# Mutations in a nanobody against Sm D3

The target is small nuclear ribonucleoprotein Sm D3 from Tremellomycetes.

Target sequence: MANLGVPVKLLHESLGHVITVELKTGEMYRGKLMEAEDSLNIALREITVTARDGRVSQLEQVYIRGSMIRFIIVPDLLANAPM

Starting nanobody, numbered sequentially: QVQLQESGGGLVQAGGSLRLSCAASGNISRFLAVGWYRQAPGKERELVASIYRNGSTDYADSVKGRFTISRDNAKNTVYLQMNSLKPEDTAVYYCAASRGRMIRVGGELRPLYEYWGQGTQVTVSS

A model of the two together, with the target as the first chain:
């Protein structure tokens, strides 16, 4: 589909920036956004993973299926970010 | 903590115009999205218009062509210009904002509106 939703475009503007993703399992992944597909499949690097019970671990990289995502938190970027 | 305050509501005859203002306590240029919702008596709250951080806008079909959402970053204010008002536009209008959280619903991302104003009444008489 050539006409992407505006929230997906805003996710693409976060490429190269740290984002936080909460999965349906309750785990939180915080890392640098390296890839974002229109289907919401994403790749992160330098990740801190916080488990539902609060346990923290580290990953160098991860690929997350869009279907597993509950929330995405994008950084507080300036309004004049390129399109 | 973000605070939003609506103003500009009132009584107007059908065919008339009003401009609503939403003043924010924080820097609105950093919000992911600001939207206007309305709630008529006995009905669910519905999204009327949104303006996104990148300047894009969306409108409900029922108001498209009549309402315009805009943003003035210097004044830290979002506006809803409402033209050609109809009695069915009568509602309490709420300003709402998302700072960066998006929720995945039905395979799509949508802003999660976390901050809400107190509302301003718009009454359109026939």
């Amino acid at each position: 589909m050539a006409n992407l939703g505006v929230p997906v475009k805003l996710l693409h503007e976060s490429l190269g920036h740290v984002i936080t993703v909460e999965l349906k399992t309750g785990e939180m992944y915080r890392g640098k956004l390296m890839e974002a597909e229109d289907s919401l499949n994403i790749a992160l690097r330098e990740i801190t993973v916080t488990a539902r019970d609060g346990r923290v671990s580290q990953l160098e990289q991860v690929y997350i299926r869009g279907s597993m995502i509950r929330f995405i938190i994008v950084p507080d970027l300036l309004a004049n970010a390129p399109m | 903590q973000v605070q939003l305050q609506e103003s500009g509501g009132g009584l107007v005859q059908a065919g008339g115009s009003l401009r609503l203002s939403c003043a924010a306590s924080g820097n609105i240029s950093r919000f992911l999205a600001v939207g206007w919702y309305r709630q008529a008596p006995g009905k669910e709250r519905e999204l009327v218009a949104s303006i996104y951080r990148n300047g894009s806008t969306d409108y409900a079909d029922s108001v498209k062509g009549r309402f315009t959402i805009s943003r003035d970053n210097a004044k830290n204010t979002v506006y809803l210009q409402m033209n050609s008002l109809k009695p069915e536009d009568t509602a309490v209008y709420y300003c709402a904002a998302s700072r960066g959280r998006m929720i995945r619903v039905g395979g799509e991302l949508r802003p999660l509106y976390e901050y809400w104003g107190q509302g301003t009444q718009v009454t359109v008489s026939s």

All structures and binding outcomes here are computational predictions, and none has been measured.

## 1. L109R

The predicted binding outlook for L109R is strongly negative. In the starting design, which serves as the template, CDR3 residue Leu109 rests against target Pro7, Leu40 and Ile72. The candidate has no reliable modelled pose, plausibly because this nonpolar patch cannot compensate for burying a charge.

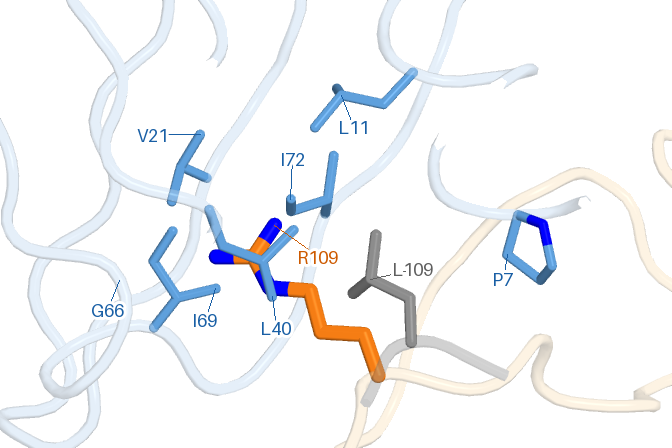
L109R overlaid on the template's pose, with the old side chain gray, the new one orange, and target residues including Pro7, Leu40 and Ile72 blue. These views use one predicted model apiece and draw its polar contacts as dashes; the text counts only contacts that most of the models share.

## 2. L109G

The L109G candidate is predicted to show far weaker binding than the template. Glycine removes the side chain that covers target Pro7, Leu40 and Ile72, and no convincing complex emerges. Avoiding charge is apparently not enough: the patch also seems to need nonpolar bulk.

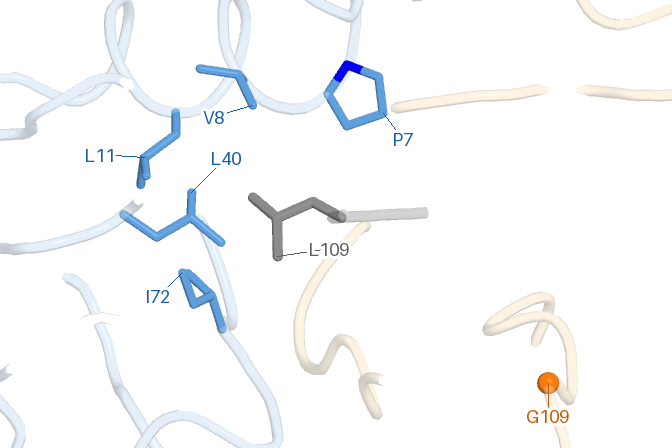
L109G overlaid on the template's pose near target Pro7, Leu40 and Ile72.

## 3. S29T+R104F

One would expect S29T+R104F to bind more weakly than the template. In CDR3, Phe104 keeps arginine's backbone pairing with target Arg70 but loses its Ile69 contact and its hydrogen bond to the Gly66 backbone. In CDR1, Thr29 gives up a backbone hydrogen bond to target Ala79 and only grazes Leu78. Either mutation could be responsible.

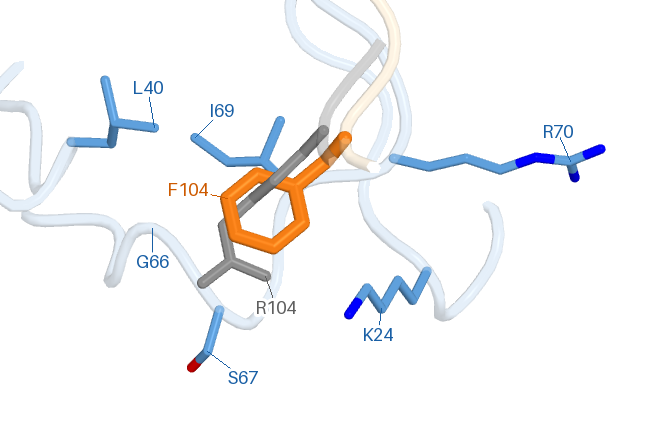
R104F among target Leu40, Gly66, Ile69 and Arg70.

## 4. R30K

By prediction, R30K should bind about as well as the template, which is retained. Lysine at this CDR1 position loses arginine's salt bridge to target Asp76, but still lies against that residue and also touches Ala79. The salt bridge itself therefore appears dispensable.

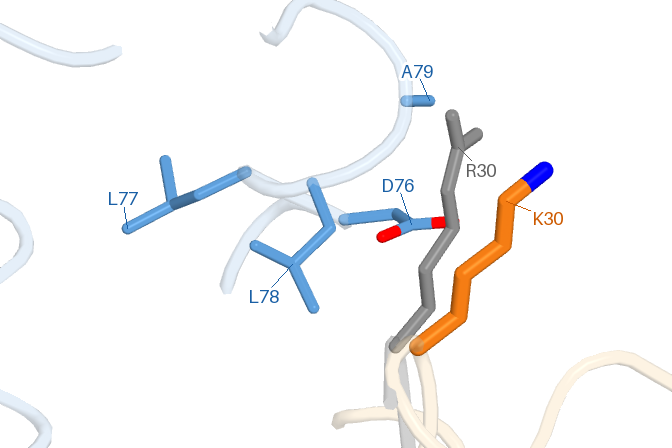
R30K beside target Asp76 and Ala79.

## 5. G100F

G100F shows improved modelled binding and becomes the template. This CDR3 position keeps its backbone hydrogen bond with target Val74, while the new ring settles against Asp76. The gain probably comes from adding contact surface where glycine offers no side chain.

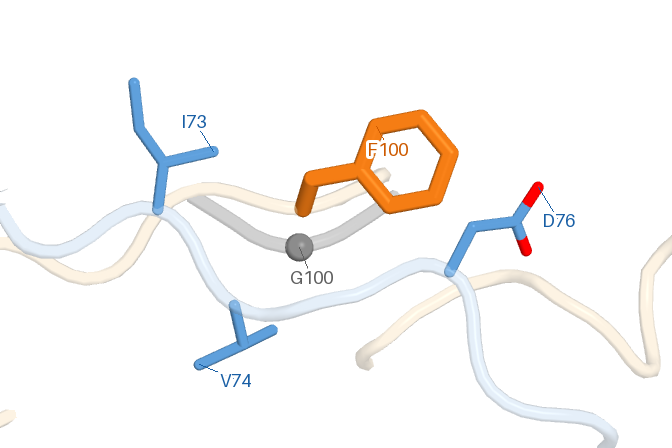
G100F with target Ile73, Val74 and Asp76.

## 6. R30W+F100G+R104G

For R30W+F100G+R104G, the computed consequence for complex formation is a large loss. The candidate cannot be placed reliably on the target. It lacks the Arg30 salt bridge and Phe100 contact with target Asp76, along with the Arg104 side chain that lies against target Leu40, Gly66 and Ile69. These costs cannot be separated.

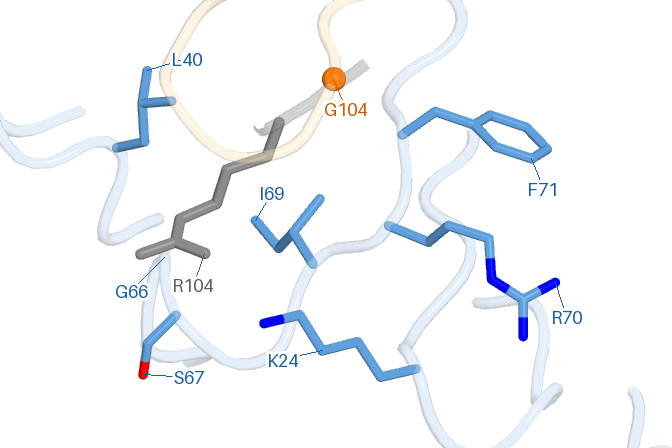
R104G near target Leu40, Gly66 and Ile69.

## 7. I103T+L109I

The predicted outlook for I103T+L109I is negative. In CDR3, Ile103 sits against target Phe71, which the smaller, more polar threonine hardly reaches. Ile109 retains leucine's contacts with target Pro7, Leu40 and Ile72. Poorer coverage of Phe71 is a plausible cause, although the pose also shifts and neither mutation is tested alone.

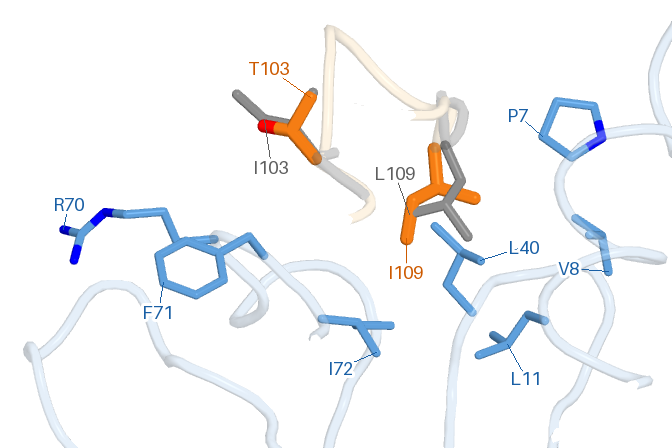
I103T+L109I with target Pro7, Leu40, Phe71 and Ile72.

## 8. M102I+R104S

M102I+R104S is expected to show much weaker binding than the template. There, CDR3 residue Met102 touches target Pro7 and Leu11 and pairs with the Ile72 backbone. The candidate yields no dependable pose. Branched isoleucine may fit poorly at 102, or Ser104 may be too short and polar to cover target Leu40 and Ile69.

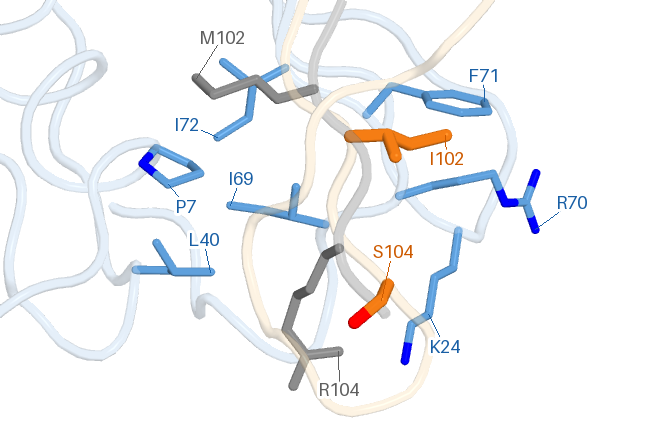
M102I+R104S overlaid on the template's pose near target Pro7, Leu40, Ile69 and Ile72.

## 9. L109T

One would expect L109T to bind far more weakly than the template. Threonine still meets target Pro7 and Leu40, but leaves Ile72 as the pose shifts. Together with arginine and glycine, it suggests that this position needs a sizeable, fully nonpolar side chain.

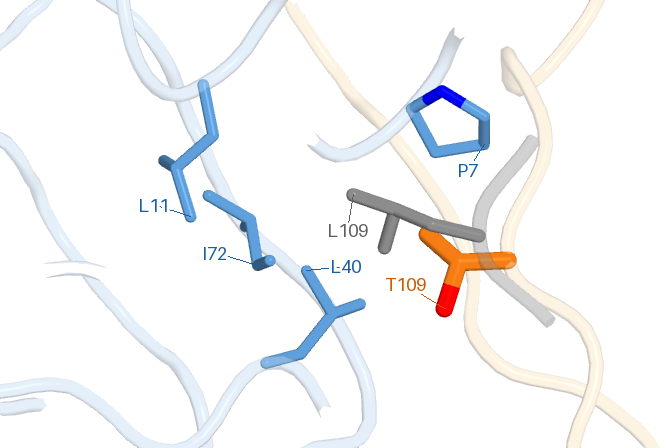
L109T with target Pro7, Leu11, Leu40 and Ile72.

## 10. S29D+R104M

S29D+R104M should roughly match the template in predicted binding, and is not carried forward. The pose moves, and Asp29 loses the backbone bond to target Ala79 without finding a steady partner. Met104 keeps contact with target Leu40, Ile69 and Arg70 while removing a positive charge near Lys24. Relief of that repulsion may offset the losses.

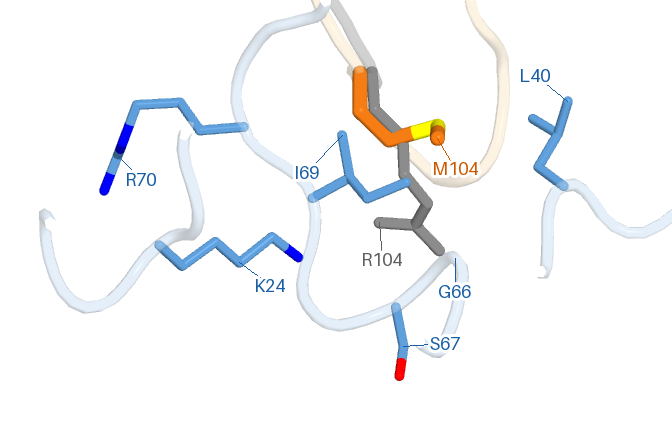
R104M near target Lys24, Leu40 and Ile69.

## 11. F100R+R101S

F100R+R101S shows essentially unchanged modelled binding, so the template stays. Arg100 trades phenylalanine's contact with target Asp76 for one with Ile73 and adds hydrogen bonding to the Val74 backbone. Binder Arg99 gains a salt bridge to target Asp76. Ser101 keeps target Phe71 but loses Ile73, which may cancel these gains.

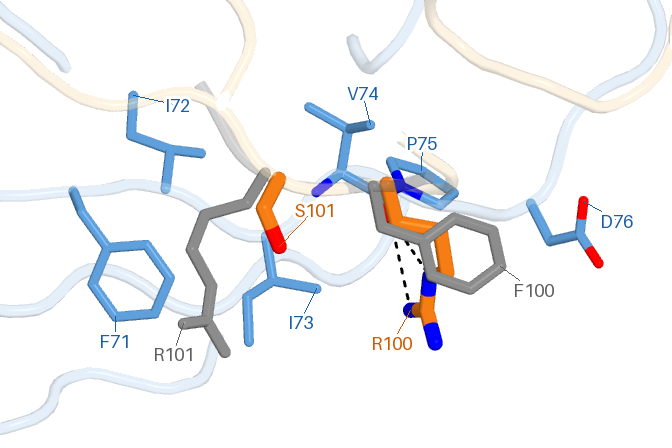
F100R+R101S along target Phe71, Ile73, Val74 and Asp76.

## 12. R30S+R101G

For R30S+R101G, the computed effect on binding is a large loss. Serine removes the charge that pairs with target Asp76, and glycine removes the side chain spanning target Phe71 and Ile73. No trustworthy pose results. Lost contacts and a more flexible CDR3 could both contribute.

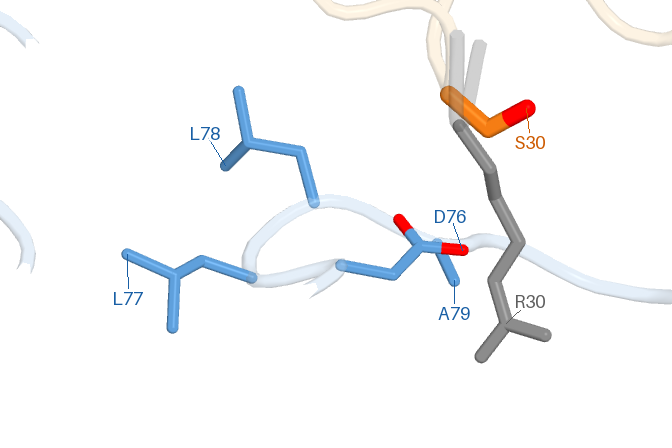
R30S beside target Asp76 through Ala79.

## 13. F100R+L112F

The predicted outlook for F100R+L112F is positive, and this candidate becomes the template. Arg100 keeps contact with target Asp76, adds Ile73 and extends hydrogen bonding to the Val74 backbone, while binder Arg99 again forms its salt bridge. In CDR3, Phe112 replaces leucine against target Phe71. The advantage over candidate 11 may reflect this aromatic pairing, the retained binder Arg101, or both.

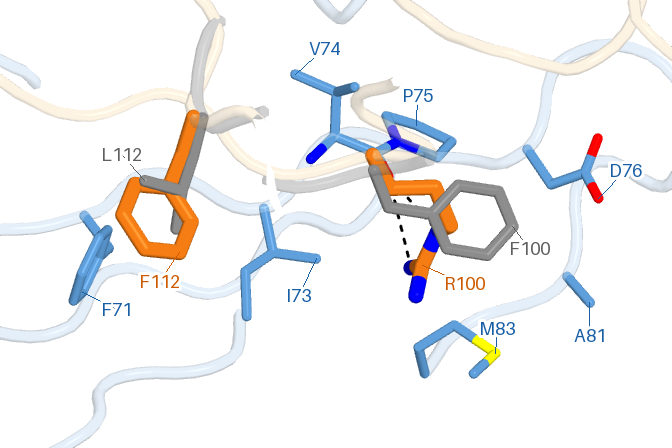
F100R+L112F with target Phe71, Ile73, Val74 and Asp76.

## 14. N54G

N54G is predicted to show weaker binding than the template. In CDR2, Asn54 leans on target Leu10, whereas glycine merely brushes Glu13. Binder Tyr52 and Ser56 also lose target Pro7 and Val6, respectively, suggesting that asparagine helps seat the loop on the helix.

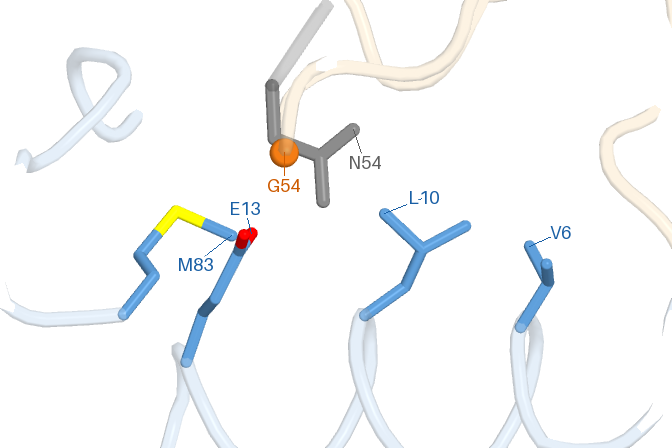
N54G near target Val6, Leu10 and Glu13.

## 15. L109I+P111L

One would expect L109I+P111L to bind about as tightly as the template, which is kept. Leu109 now touches target Pro7, Leu11, Leu40 and Ile72, of which isoleucine retains only Leu40. Nearby, Leu111 reaches target Leu10, whereas proline only skims Pro7. The new nonpolar contact may compensate for those lost.

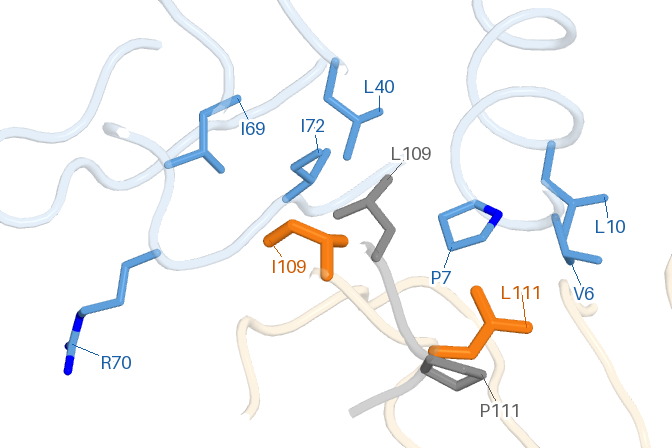
L109I+P111L with target Pro7, Leu10, Leu40 and Ile72.

## 16. S56M+R101K+R104I

By prediction, S56M+R101K+R104I should bind more tightly than the template, and it is carried forward. In CDR2, Met56 keeps target Val6 and extends to Lys9. Lys101 preserves the contacts with target Phe71 and Ile73. Ile104 loses target Gly66 but holds Leu40, Ile69 and the Arg70 backbone bond, without a like charge near Lys24. Broader helix coverage and reduced repulsion may both help, but no mutation is isolated.

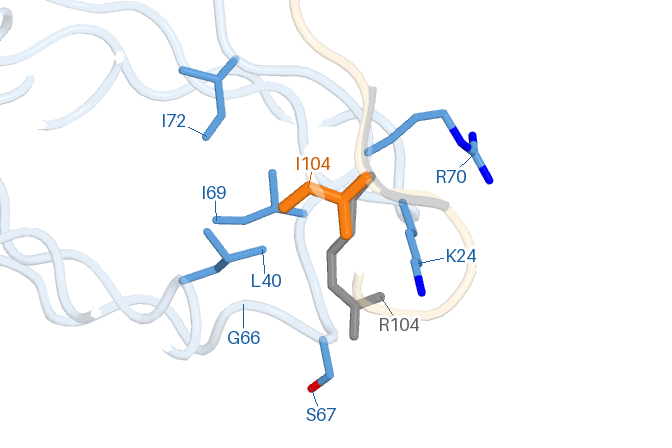
R104I among target Lys24, Leu40, Ile69 and Arg70.

## What the predictions favor

Candidate 16 is the best overall, carrying S56M+G100R+R101K+R104I+L112F, with far better predicted binding than the starting nanobody.

Final sequence: QVQLQESGGGLVQAGGSLRLSCAASGNISRFLAVGWYRQAPGKERELVASIYRNGMTDYADSVKGRFTISRDNAKNTVYLQMNSLKPEDTAVYYCAASRRKMIIVGGELRPFYEYWGQGTQVTVSS

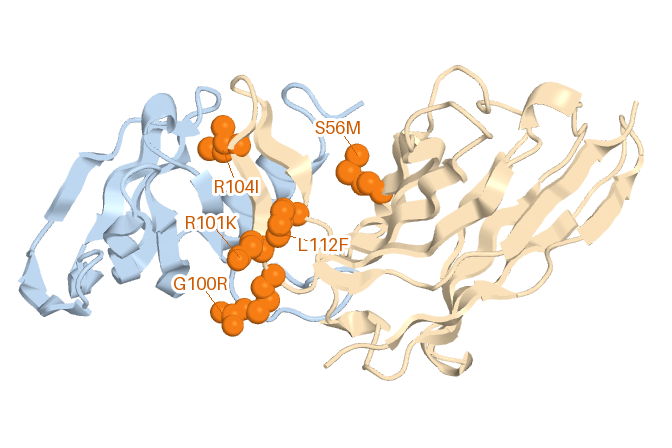
The final complex, with the target pale blue, the binder pale orange and side chains that differ from the start as orange spheres.

The predictions favor a CDR3 whose backbone at 100, 102 and 104 pairs with target Val74, Ile72 and Arg70. Its preferred side chains are arginine or phenylalanine over glycine at 100, a long arginine or lysine at 101, methionine at 102, and an aliphatic residue such as isoleucine at 104. Binder Ile103 and Phe112 cover target Phe71. Several of these preferences rest on combined mutations.

The clearest preference is for nonpolar bulk at 109, where leucine faces target Pro7 and Leu40. In CDR2, Tyr52, Asn54 and Met56 cover the target helix, while CDR1 accepts arginine or lysine at 30, beside target Asp76.

The predictions disfavor charged, polar or tiny residues at 109, glycine at 54, and combinations that shorten 104 to glycine or serine or truncate both 30 and 101.